Mutations in a minibinder against a bacterial PadR family transcriptional regulator

Target sequence: MTSLELIILGIVSEGATHAYNIEKKVEEKGIRERFNIGFSTIYSVLKKLEKEGLVVSEVVRQEALPAKKVYSLSHEGQRVLREEIKKLLSLPTSDLSGIELGLMFSGALDKEEVIESVNIYIGEINRLIKECYRSLTELRDVKGIERLLLNRRLAFLQTEKKWLSEVITFI

Starting binder, 77 residues: MKTEQEKLYKKARKHVKKELKKSYPALKNGKISEEELAYYLFYQFLDIYDDLLNDDVYIDFDDFYKIFKKELKKLEK

The target site comprises helical residues Ala19, Tyr20, Glu23, Ile42, Tyr43 and Lys47, loop residues His18, Ala64, Leu65 and Pro66, and strand residues Ala67 and Lys69. The binder meets it mainly through helix 2. All structures and outcomes come from computation, not experiment. Each design is compared with the baseline, the best design up to that point.

Design 1. With lysine in place of Ser23, tryptophan in place of Ile32, leucine in place of Asp47 and glutamine in place of Asp50, predicted binding is severely impaired. No reliable complex emerges. The helix 2 aspartates form salt bridges with target Lys69 and Lys47 in the baseline, and neither replacement can, although the other mutations may also contribute.

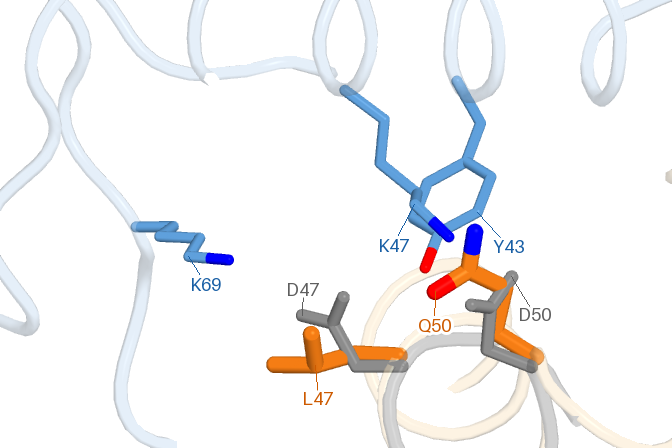
Binder Leu47 and Gln50, overlaid on the baseline pose near target Tyr43, Lys47 and Lys69, with old side chains gray, new ones orange and target residues blue. Throughout, dashed lines are the polar contacts of just the one model drawn; only those that persist from model to model count as bonds in the text.

Design 2. Tryptophan in place of Tyr39 and asparagine in place of Tyr40, both in helix 2, presumably make a binder superior to the baseline. Trp39 keeps the contacts with target Tyr20, Glu23 and Phe39, and its larger ring may cover them better. Asn40 only grazes target Pro66 and Lys68, against which the tyrosine rests. Both mutations are carried forward, their contributions unresolved.

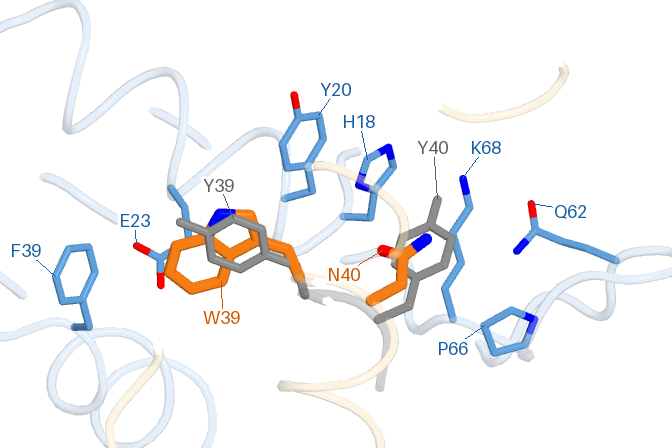
Binder Trp39 and Asn40 with target Tyr20, Glu23, Phe39, Pro66 and Lys68.

Design 3. With methionine in place of Gln44 and serine in place of Asp47, the modelled grip on the target is looser. Met44, like the glutamine, hardly reaches target Pro66 and Ala67. The short Ser47 gives up a hydrogen bond to target Tyr43 and the salt bridge to target Lys69, apparently without compensation.

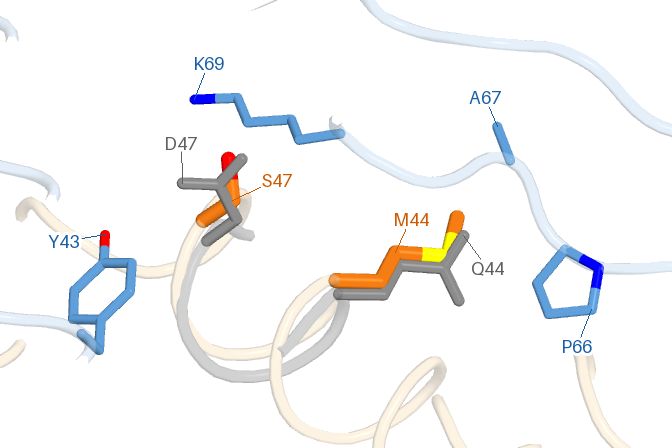
Binder Met44 and Ser47 with target Tyr43, Pro66, Ala67 and Lys69.

Design 4. Given arginine in place of Leu37, isoleucine in place of both Leu41 and Leu46, and phenylalanine in place of Tyr43, the binder is predicted to bind far more loosely, with no dependable pose. Phenylalanine lacks the hydroxyl through which binder Tyr43 bonds to target Glu23, and arginine brings charge to a nonpolar contact with target Pro66. Either could matter.

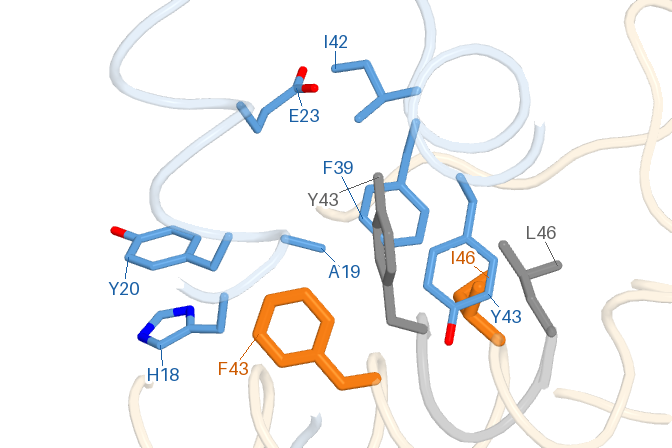
Binder Phe43 and Ile46 with target Ala19, Glu23 and Tyr43.

Design 5. Methionine in place of Ser23, with aspartate in place of Trp39, greatly compromises predicted affinity, and the binder cannot be placed with confidence. In this baseline, Ser23 of helix 1 hydrogen-bonds to the backbone of target Ala64, a role methionine's side chain is unsuited to. Asp39 removes a broad ring and could be repelled by target Glu23.

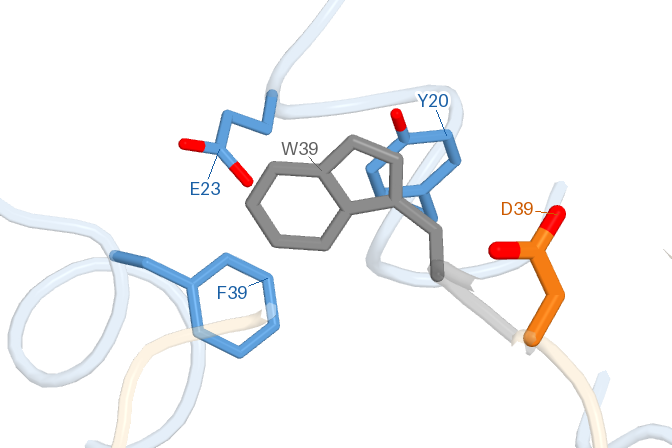
Binder Asp39 with target Tyr20, Glu23 and Phe39.

Design 6. Relative to the baseline, glutamate in place of Gln44 and asparagine in place of Asp47 seem to favor complex formation. Glu44 now lies against target Pro66 and hydrogen-bonds to the backbone of target Ala67. Asn47 still contacts target Lys69, without the salt bridge, while binder Asp50 takes over hydrogen bonding to target Tyr43. These gains apparently outweigh the losses, which include binder Ala26 slipping from target Leu65. Both mutations are retained.

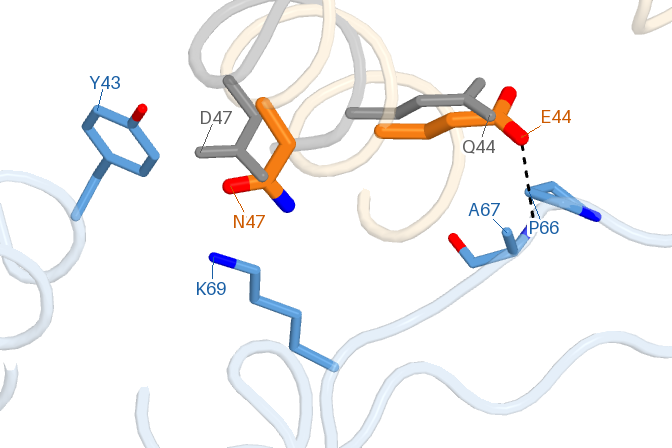
Binder Glu44 and Asn47 with target Tyr43, Pro66, Ala67 and Lys69.

Design 7. With arginine in place of Lys22 and valine in place of Leu53, predicted binding is impaired. Position 22 in helix 1 only brushes target Ala64 either way, and loop position 53 loses a faint contact with target Tyr43. Such marginal changes do not clearly explain the result.

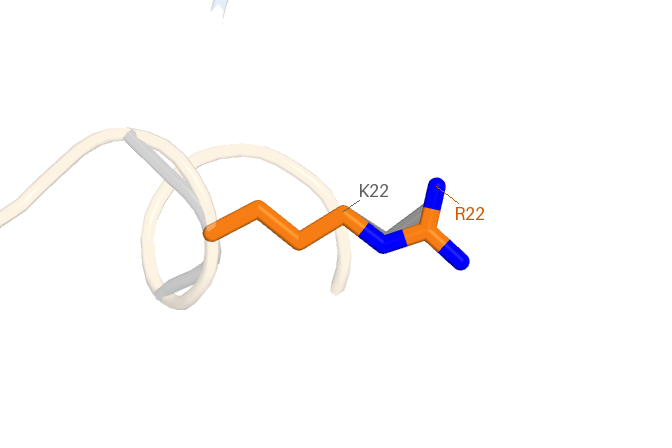
Binder Arg22, with no target residue close enough to draw.

Design 8. Lysine in place of Asn29, tyrosine in place of Asn40, serine in place of Glu44 and aspartate in place of Asn47 presumably make a binder far inferior to the baseline. Position 29 stays off the interface. Tyr40 adds contacts with target His18 and Lys68, and Asp47 restores the salt bridge to target Lys69. Ser44, however, loses the bond to target Ala67 and most contact with target Pro66, which may outweigh those additions.

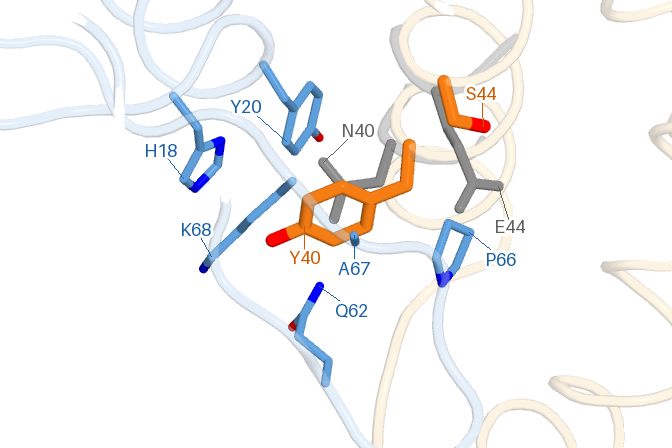
Binder Tyr40 and Ser44 with target His18, Pro66, Ala67 and Lys68.

Design 9. With arginine in place of Leu37 and serine in place of Glu44, the modelled grip is much looser, and no credible pose is found. Both original residues rest on target Pro66, and serine is probably too short to reach the target Ala67 backbone. Each mutation appears in an earlier unfavorable design, but neither is tested alone.

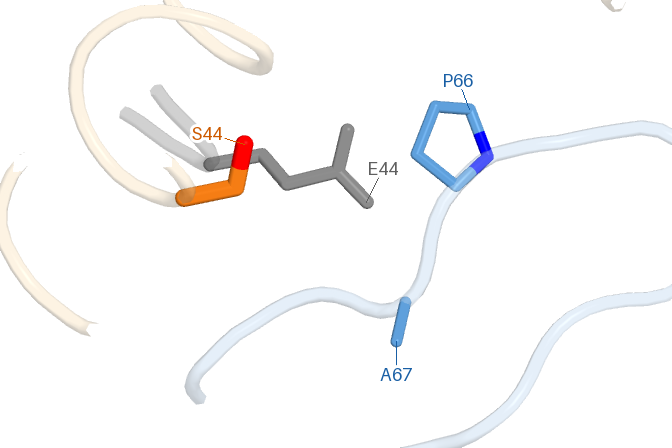
Binder Ser44 with target Pro66 and Ala67.

Design 10. Given lysine in place of Glu4, proline in place of Ala26, glutamate in place of Leu52 and tyrosine in place of Phe68, the binder is expected to bind more tightly. Where Ala26 of helix 1 only skims target Leu65, the nonpolar ring of Pro26 sits against both target Ala64 and Leu65. The other three make no lasting target contact but could act through the fold. All four enter the baseline.

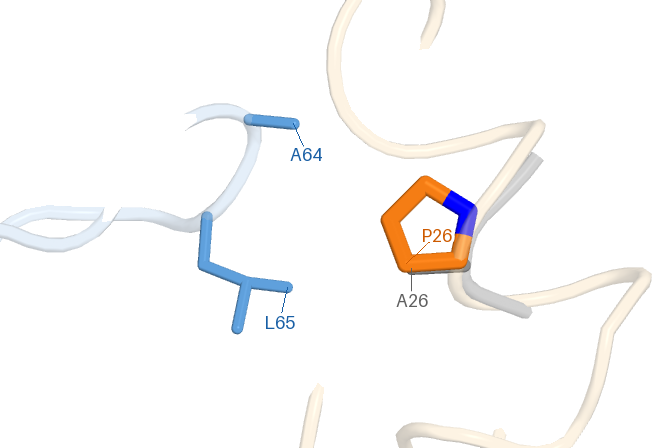
Binder Pro26 with target Ala64 and Leu65.

Design 11. Phenylalanine in place of Tyr58, with lysine in place of Tyr65, compromises predicted affinity. Phe58, in a loop, gains a contact with target Ser40, while position 65 in helix 3 remains off the interface. The contacts do not account for the decline.

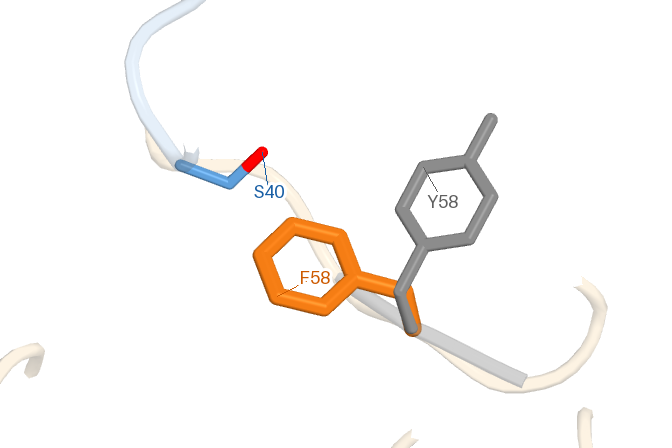
Binder Phe58 with target Ser40.

Design 12. Relative to the baseline, proline in place of Ser23, valine in place of Ile32, isoleucine in place of Leu37 and aspartate in place of Glu44 seem to disfavor complex formation strongly. The pose is unresolved. All four original residues contact the target's Ala64–Ala67 segment. Proline removes a hydroxyl and may distort helix 1, while the shorter valine and aspartate may fall short of target Leu65 and Ala67.

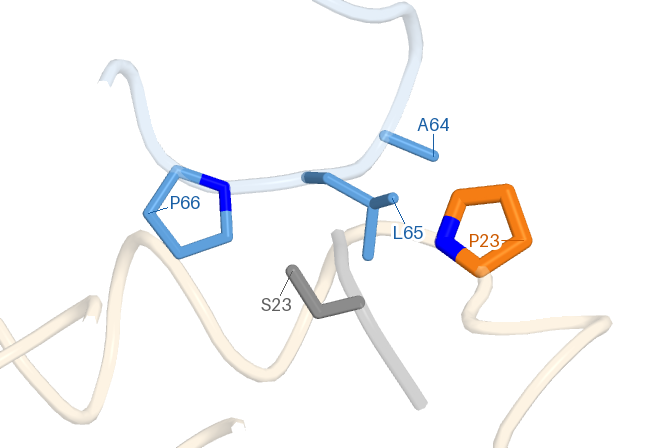
Binder Pro23, overlaid on the baseline pose near target Ala64, Leu65 and Pro66.

Design 13. With isoleucine in place of Leu41 and glutamine in place of Glu71, predicted binding is essentially preserved. Ile41, similar in size and equally nonpolar, keeps the contact with target Pro66, and position 71 in helix 3 stays clear of the target. Binder Lys22 gains a contact with target Ala64, to no evident benefit. The baseline is unchanged.

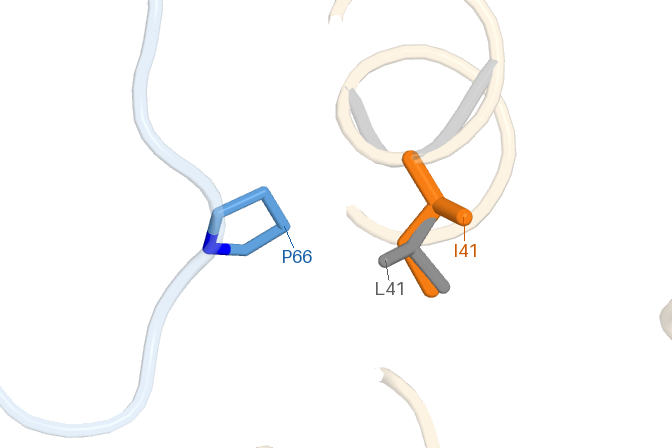
Binder Ile41 with target Pro66.

Design 14. Arginine in place of Asp50 and methionine in place of Leu53 presumably make a binder far inferior to the baseline, with no trustworthy pose. Asp50 hydrogen-bonds to target Tyr43 and pairs with target Lys47, so reversing its charge would turn attraction into repulsion. That is a likelier cause than the change at the peripheral Leu53.

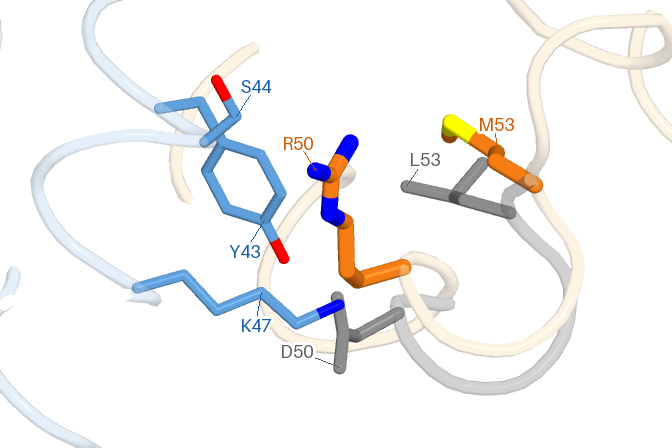
Binder Arg50 and Met53, overlaid on the baseline pose near target Tyr43, Ser44 and Lys47.

Design 15. With alanine in place of Ser23 and serine in place of Glu36, the modelled grip is much looser. Ala23 bonds to target Ala64 through its backbone but has no hydroxyl to offer. Ser36 still touches target Tyr20, with a smaller, uncharged side chain. Either loss may contribute, though the contacts change little for so large an effect.

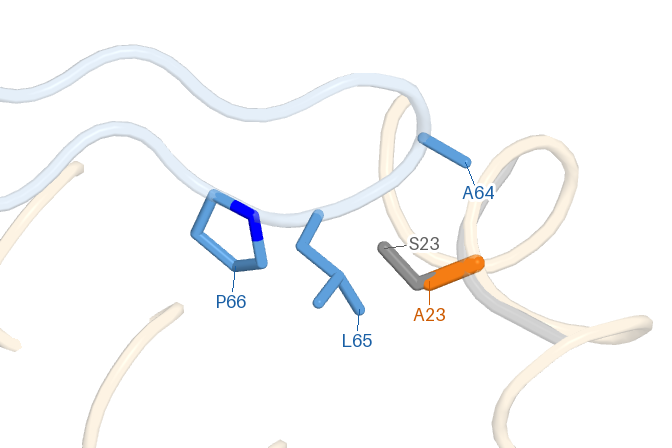
Binder Ala23 with target Ala64, Leu65 and Pro66.

The best binder is design 10, which includes the mutations of designs 2 and 6. Its interface is confidently modelled, and it is predicted to bind far better than the starting binder.

Final sequence: MKTKQEKLYKKARKHVKKELKKSYPPLKNGKISEEELAWNLFYEFLNIYDDELNDDVYIDFDDFYKIYKKELKKLEK

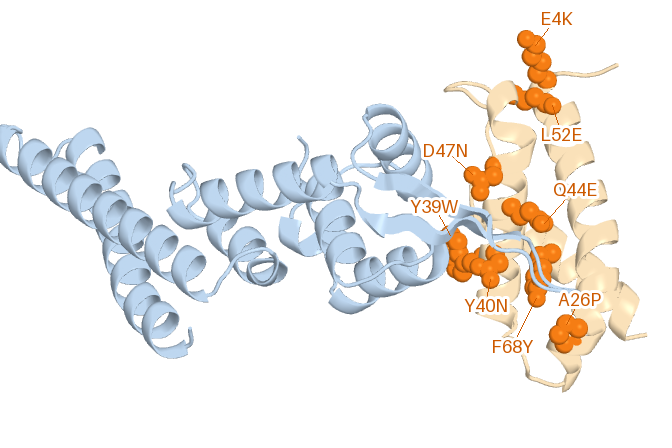
The final complex, with the target pale blue, the binder pale orange and side chains that differ from the start as orange spheres.

The predictions favor a binder that surrounds target Ala64–Pro66 with nonpolar side chains: Pro26, Ile32, Leu37 and leucine or isoleucine at 41, joined by the small, polar Asn40. Binder Ser23 and Glu44 add hydrogen bonds to the backbone of target Ala64 and Ala67. Around target Tyr20 and Glu23, the favored arrangement is a large aromatic at 39 and a hydrogen-bonding tyrosine at 43, with Glu35 and Glu36 against target Tyr20. Binder Leu46 meets target Tyr43, neutral Asn47 suffices beside target Lys69, and acidic Asp50 links target Tyr43 and Lys47.

The predictions argue against replacing binder Ser23, shortening Glu44, and placing positive charge at 37 or 50 or negative charge at 39. Because every design combines mutations, these preferences remain inferences about individual positions.